# Shaping a minibinder against a SinR family protein

A leucine, flanked by other nonpolar side chains, lies at the heart of the site studied here. The target is a SinR family protein from the Parcubacteria group, possibly a single domain of it, and the binder is a helical miniprotein of 87 residues. Every structure and outcome described below is computed from models of the interface, and none is measured.

Target sequence: MTHLISYSLHRPGQEYSRLYKAIESISGTYWHHTTSAWLVETPLSAKQVYDLISPYALDANDEIVVFRLQGDWYGKINESDGLNWLHKRKFL

Starting binder: DSSRRKSIEALEILANMVQYLKERIEDFDDEEDIKEFIKSIIKAFMRVNGKDSKELEKLIEKLEDGSIEEILDELLKIIRRALREQA

Structure prediction before any mutation:
């Protein structure tokens, strides 16, 4: 299963190293080619993904939402590895 | 130093993930999903800790037919021991 993690963080980005490590640790493979969005492959539910990463959203105004992705995607990614990673996914 | 601090952070996160699983094992519908996620934690631990061990190899073998609760307990001990060694 592939999940989109989308966030809005209200502190300097360097303060969120634990959030980033938590996202990276959910799966052996992840996608992070936009500023505020990650894709992770995991058998976890969206709630379980959220529960594992949300402790590291340090600011009361920080926002995190997690979607399980199914179906189609389209877009422009400047980095070829990021585009290739997306093409290898099955969004079932 | 910076590398050691990053390793400590990563190990703390992995310990928290194992603890989350221990507390919510009943929330998983499919036992194979929890096993797959446990494998992800072990792989992440190997990347951070950099050590092969018979202990981890035995743990991976136990995933096939062992108690999930026992496996999580053992994994948490391994991670916490690595934390103490880095501190």
């Amino acid at each position: 299963m592939t999940h989109l993690i989308s966030y809005s963080l209200h502190r300097p980005g360097q303060e969120y190293s634990r959030l980033y490590k938590a996202i990276e640790s959910i799966s052996g493979t992840y996608w992070h080619h936009t500023t505020s969005a990650w894709l992770v492959e995991t058998p976890l539910s969206a709630k379980q993904v959220y529960d594992l990463i949300s402790p590291y959203a340090l600011d009361a105004n920080d926002e995190i939402v997690v979607f399980r992705l199914q179906g189609d995607w389209y877009g422009k990614i400047n980095e070829s590895d990021g585009l290739n990673w997306l093409h290898k996914r099955k969004f079932l | 130093d910076s590398s050691r601090r990053k390793s400590i952070e990563a190990l703390e996160i992995l310990a928290n993930m194992v603890q989350y699983l221990k507390e919510r094992i009943e929330d998983f519908d499919d036992e194979e999903d929890i096993k797959e996620f446990i494998k992800s934690i072990i792989k992440a631990f190997m990347r951070v800790n950099g050590k092969d061990s018979k202990e981890l190899e035995k743990l991976i073998e136990k995933l096939e037919d062992g108690s999930i609760e026992e496996i999580l307990d053992e994994l948490l001990k391994i991670i916490r021991r690595a934390l103490r060694e880095q501190a």

That leucine is the target's Leu52. In the starting model, binder helix 1 runs from the target's basic Arg18 and Lys21 toward Leu52 and Asp51, while a loop and helix 2 cover the target's Ile26, Pro43 and Leu44. Each design makes one or two swaps in the binder and is compared with the parent, meaning the best design so far.

## Around Leu52 and along the contact helices

The first design is Y20N/F37L. In helix 1, the binder's Tyr20 lies against the target's Gln48, Asp51 and Leu52 and hydrogen-bonds to Asp51. From helix 2, Phe37 meets the target's Ile26, Leu44 and Leu52. The result is a large predicted loss, and the binder can no longer be placed with confidence. Shrinking both rings probably leaves the nonpolar center poorly covered, although their separate contributions are unknown.

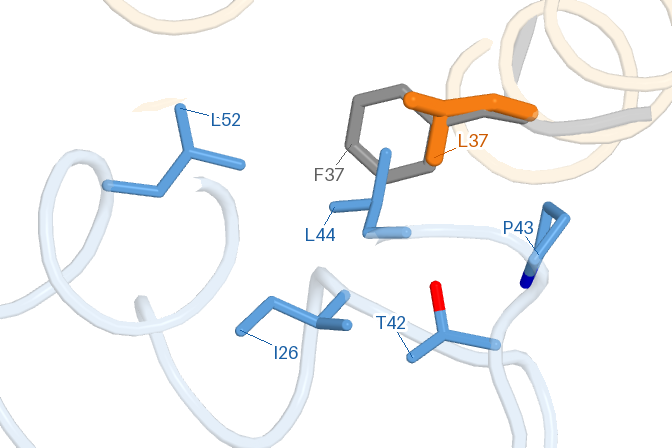
F37L overlaid on the parent's pose near target Ile26, Leu44 and Leu52, with the old side chain in gray, the new one in orange and target residues in blue. Dashes in these pictures mark polar contacts in a single prediction; the description keeps to bonds found in a majority of the models.

K6N alters an early turn of helix 1, where the binder's Lys6 only grazes the target's Lys21. Predicted affinity increases, and this design becomes the parent. Asn6 rests against Lys21, plausibly because a neutral amide can approach a positive side chain more easily than another lysine can.

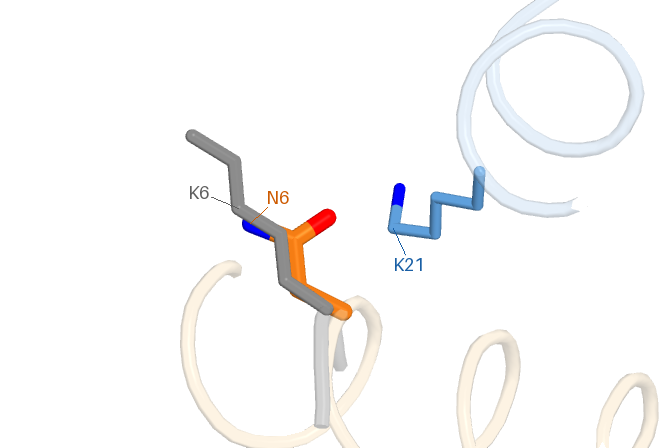
K6N beside target Lys21.

R24L/D33E pairs a swap at the binder's Arg24, a helix 1 residue without lasting target contact, with one at Asp33, which touches the target's Pro43 from helix 2. This is expected to be a much weaker binder. No reliable pose emerges, and the parent's contacts do not explain so large an effect.

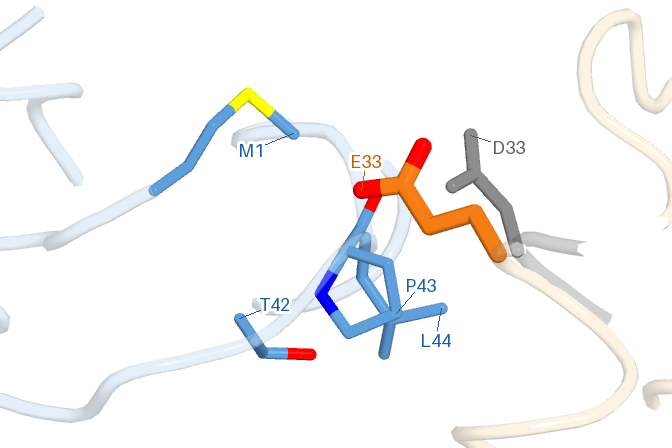
D33E overlaid on the parent's pose near target Thr42, Pro43 and Leu44.

E12D/Y20F trims two side chains in helix 1. The binder's Glu12 forms a salt bridge with the target's Arg18, and Tyr20 offers its hydroxyl to the target's Asp51. Predicted affinity decreases. Asp12 loses steady contact, apparently lacking the reach, and Phe20 keeps the ring's packing but cannot make the hydrogen bond. The binder's Ile13 also parts from the target's Tyr56. Either missing polar link could contribute, showing how even conservative swaps can remove a specific interaction.

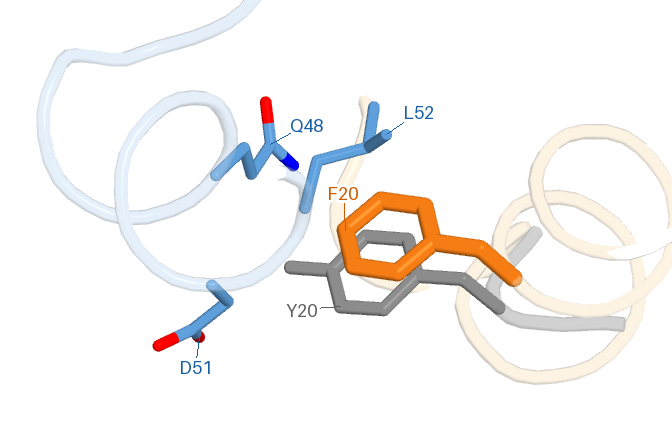
Y20F among target Gln48, Asp51 and Leu52.

F28H changes the loop after helix 1, where the binder's Phe28 leans on the target's Leu44 and Gln48. The swap is predicted to be damaging. His28 holds no steady contact, and a hydrogen bond from the binder's Ser40 to the backbone of target Ile26 disappears. A smaller, more polar ring is probably a poorer partner for leucine.

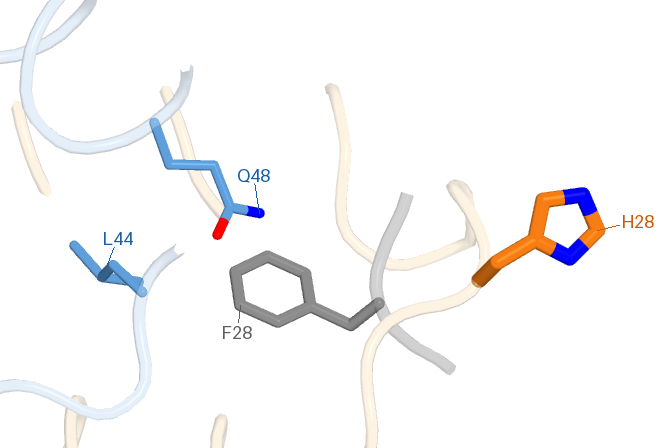
F28H near target Leu44 and Gln48.

## The basic patch and its neighbors

In E12R/A44P, one swap reverses the charge of the binder's Glu12, the partner of target Arg18. The other puts proline in helix 2 at Ala44, which just brushes the target's Ser25. Predicted affinity falls sharply, and the model finds no dependable placement. Arginine facing arginine should repel, while proline lacks the backbone NH that a helix uses for hydrogen bonding. Either could be responsible.

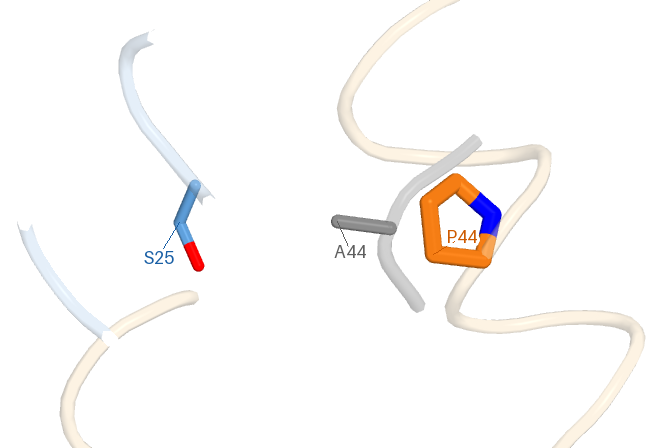
A44P next to target Ser25.

E9P/L14M lies wholly in helix 1. The binder's Glu9 hydrogen-bonds to the target's Ser17, lies along Arg18 and Lys21, and forms a salt bridge with Lys21. Leu14 makes only glancing contact with target Ser25. A large predicted loss follows. Pro9 still touches both basic residues but makes neither polar link, and Met14 stays as marginal as the leucine. The binder's Asn6 leaves Lys21, while its Met17 picks up target Ile26. The lost carboxylate and a strained helix are likely causes, though neither is isolated.

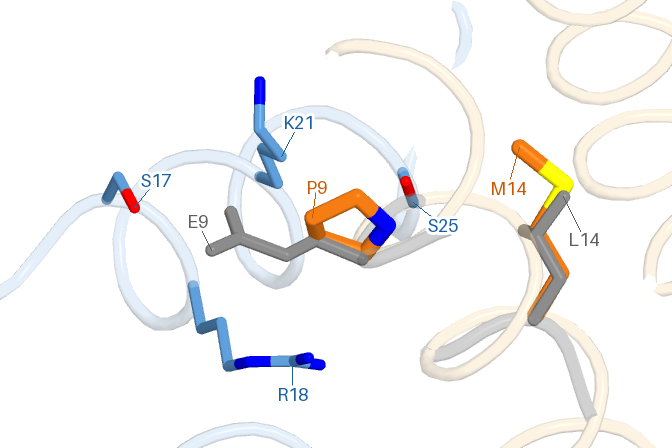
E9P/L14M facing target Ser17, Arg18, Lys21 and Ser25.

N16D/D33L adds a charge at one position and removes a charge at another. In helix 1, the binder's Asn16 hydrogen-bonds to the target's Tyr56, and Asp33 sits against the target's Pro43. The design is expected to be a weaker binder. Both new residues keep those contacts, but the binder's Tyr20 loses target Gln48, and Ser40 loses its bond to the Ile26 backbone. A carboxylate at position 16 may be unwelcome near the target's Asp51, but the contacts do not identify a cause.

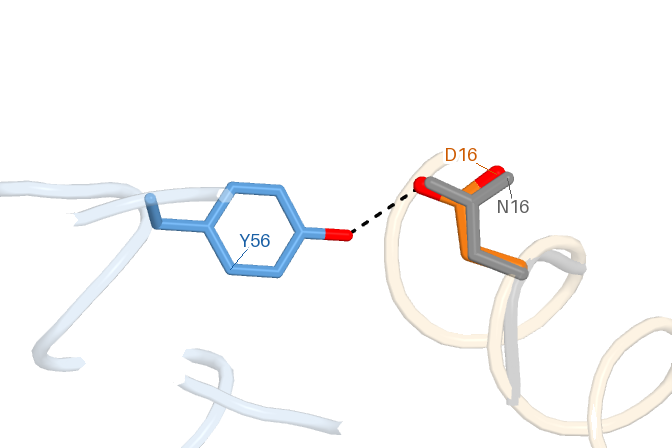
N16D beside target Tyr56.

E9Q/E36S neutralizes two binder glutamates: Glu9, which engages the target's Ser17, Arg18 and Lys21, and Glu36, which touches the target's Pro43 from helix 2. The pair is predicted to be severely damaging, and the binder's position becomes uncertain. Glutamine has nearly the shape of glutamate but cannot form a salt bridge. Together with the proline result, this suggests that charge matters at position 9, although both designs carry a second swap.

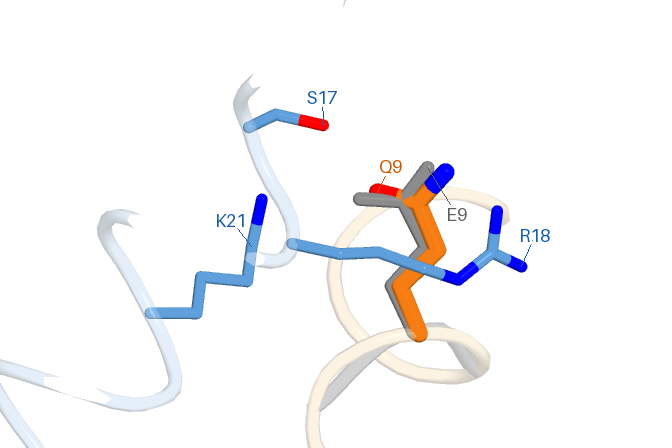
E9Q overlaid on the parent's pose near target Ser17, Arg18 and Lys21.

## The surfaces near Pro55 and Pro43

N16F puts an aromatic ring in place of the binder's Asn16, the hydrogen-bond partner of target Tyr56. Predicted affinity is about the same, and the parent stays. Phe16 gives up the bond and settles against the target's Leu52 and Pro55. The new nonpolar contact seems to repay roughly what the polar one provided.

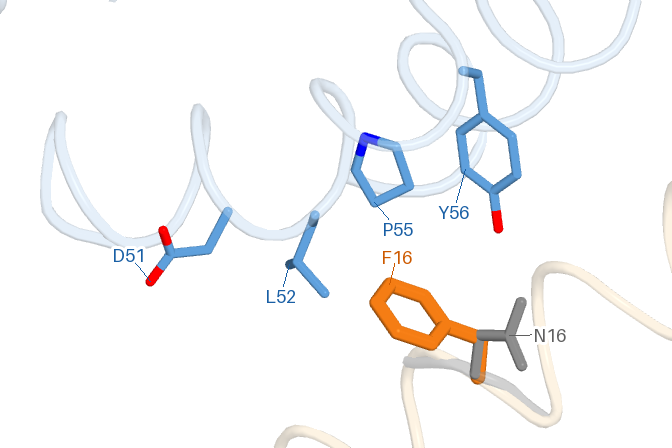
N16F among target Asp51, Leu52, Pro55 and Tyr56.

E36Y introduces a ring in helix 2, where the binder's Glu36 meets the target's Pro43. The outcome is a predicted loss. Tyr36 still touches Pro43 but gains no further partner, and the hydrogen bond from binder Ser40 to the Ile26 backbone is lost. The extra bulk may shift the helix without adding useful packing.

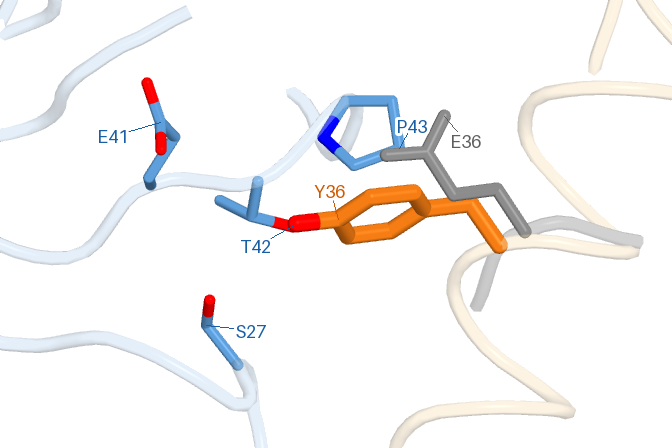
E36Y near target Ser27, Glu41, Thr42 and Pro43.

M17N/S40I makes one position more polar and another less so. In helix 1, the binder's Met17 contacts the target's Ala22, Ser25 and Leu52. In helix 2, Ser40 hydrogen-bonds to the backbone of target Ile26. The combination is predicted to be advantageous and becomes the parent. Asn17 hydrogen-bonds to Ser25, while Ile40 spreads across the target's Ile26, Ser27, Gly28 and Pro43. Each side chain appears suited to its surroundings, with an amide beside a hydroxyl and a branched hydrocarbon on a shallow surface, so the credit cannot be divided. The serine's bond, also missing from several designs predicted to be weaker, is evidently dispensable here.

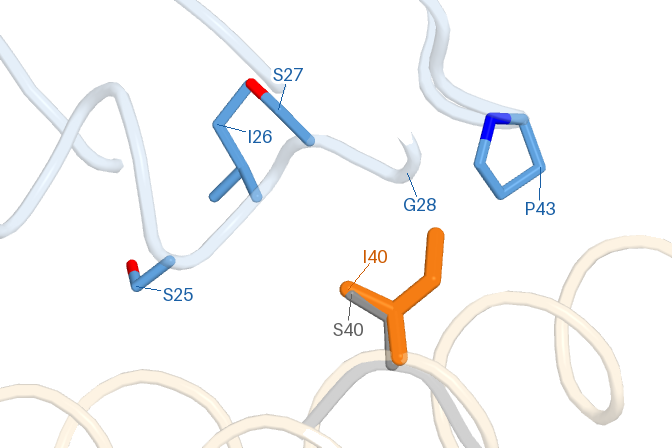
S40I against target Ser25, Ile26, Ser27, Gly28 and Pro43.

A10I/N16F places larger nonpolar residues in helix 1. In this parent, the binder's Ala10 scarcely reaches the target's Lys21, and Asn16 only skims the target's Tyr56. There is a predicted gain, and both swaps are carried forward. Ile10 lies against Lys21, whose long hydrocarbon stem can serve as a packing surface, and Phe16 again covers Leu52 and Pro55. The binder's Asn17 now touches Leu52, while Glu9 loses its packing against Lys21.

Since N16F alone made little difference earlier, it is tempting to credit Ile10. The parent has changed, however, and Asn16 now has less contact to give up, so the ring may contribute as well.

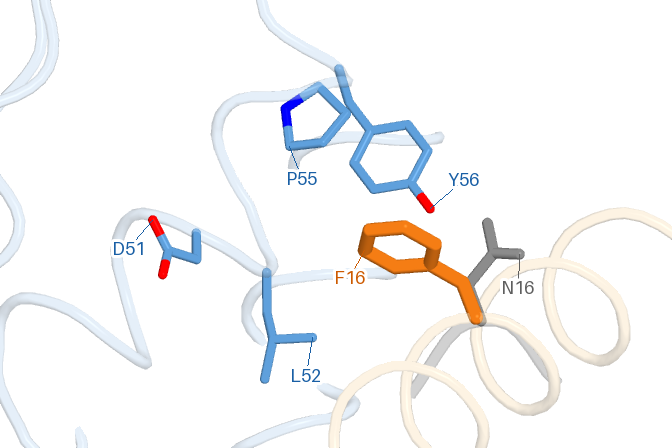
N16F, in the A10I/N16F design, near target Asp51, Leu52, Pro55 and Tyr56.

## The loop and helices 2 to 4

D29E lengthens an acidic side chain in the binder's loop, at a position with no persistent target contact. The swap is predicted to be tolerated, with no clear gain, so the parent stays. Glu29 keeps the charge and likewise finds no partner.

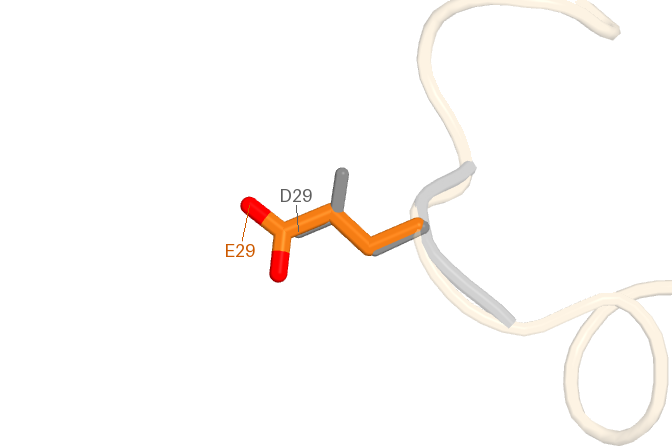
D29E, with no target residue close enough to show.

L76I exchanges the binder's Leu76, which lies away from the target in helix 4, for its isomer. Predicted affinity is essentially unchanged. Ile76 is also outside the interface, and its similar size probably preserves the helical bundle.

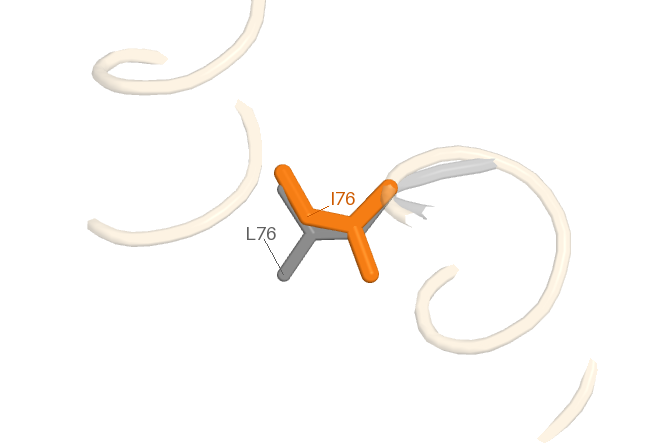
L76I, with no target residue in the immediate vicinity.

D73T removes a charge from helix 4, where the binder's Asp73 has no stable contact with the target. The design is expected to bind about as well as the parent. Thr73 makes no contact either, suggesting that this charge matters little to recognition.

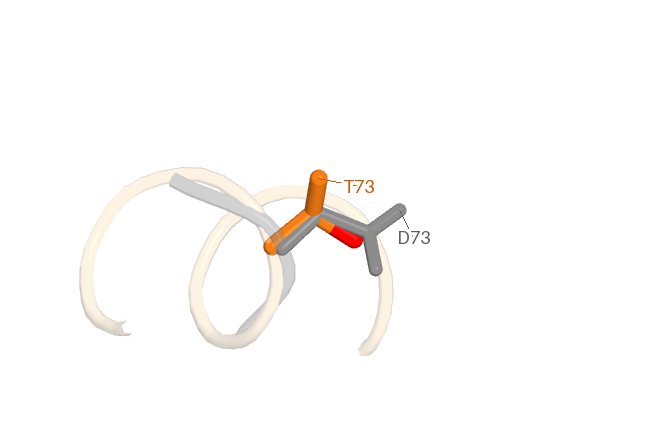
D73T, too far from the target for any of its residues to be drawn.

D33A/L56A shortens the binder's Asp33, beside target Pro43, and its Leu56, a helix 3 residue outside the interface. The pair is predicted to be neutral. Ala33 retains only a faint touch on Pro43, and Ala56 stays clear of the target. The aspartate's contact therefore seems to be worth little.

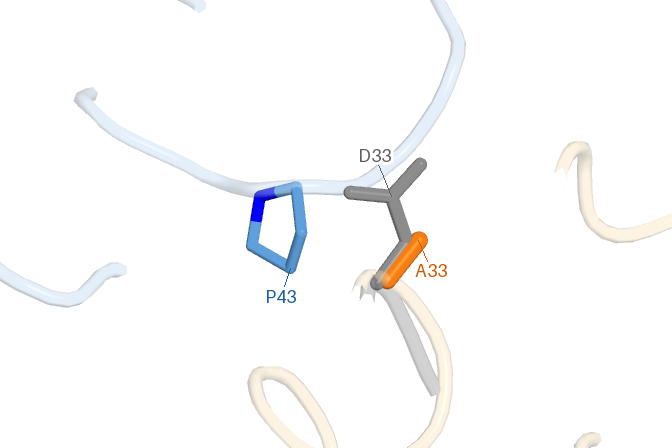
D33A, in the D33A/L56A design, beside target Pro43.

D33A/K58R combines the same shortening next to target Pro43 with a swap at the binder's Lys58, which makes no steady target contact from helix 3. Predicted affinity again holds level, and the parent stays. Ala33 hardly reaches Pro43, and Arg58 gains no partner, supporting the view that position 33 needs neither its charge nor its full contact.

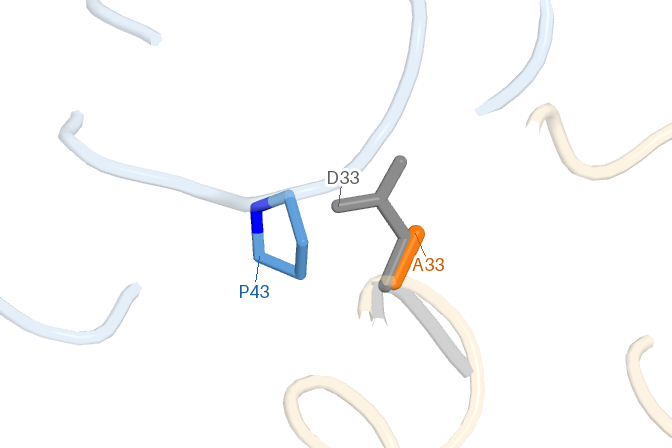
D33A, in the D33A/K58R design, beside target Pro43.

## The interface as a whole

The best design carries K6N/A10I/N16F/M17N/S40I. Its interface is modelled with confidence, and it is expected to be a much stronger binder than the starting sequence.

Final binder: DSSRRNSIEILEILAFNVQYLKERIEDFDDEEDIKEFIKIIIKAFMRVNGKDSKELEKLIEKLEDGSIEEILDELLKIIRRALREQA

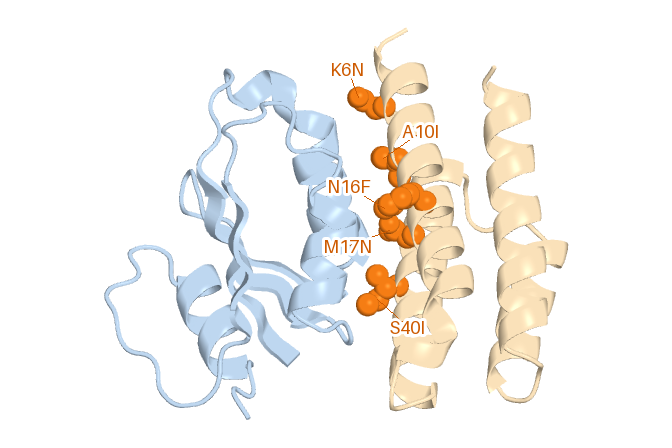
The final complex, with the target in pale blue, the binder in pale orange and the side chains that differ from the start as orange spheres.

At the center, the predictions favor aromatic cover for the target's Leu44 and Leu52, supplied by the binder's Phe16, Tyr20, Phe28 and Phe37, with the Tyr20 hydroxyl bonded to target Asp51. The evidence is most direct for Phe28, the only one of the original rings swapped alone.

At the target's Arg18 and Lys21, they favor glutamates at binder positions 9 and 12, which form salt bridges in the final model. A neutral Asn6 hydrogen-bonds to Lys21, and Ile10 adds packing there beside Ile13, which was never varied. Across the target's Ser25 to Gly28, the preferred combination is a hydrogen-bonding Asn17 with a branched, nonpolar Ile40.

The predictions argue against smaller or more polar replacements for the original rings, positive charge facing the basic patch, shortened or neutralized glutamates at that patch, proline within the contact helices, and tyrosine at position 36. Several of these cautions rest on paired swaps. Alanine at position 33 and the swaps tried at positions 29, 56, 58, 73 and 76 are predicted to be tolerated but bring no clear gain.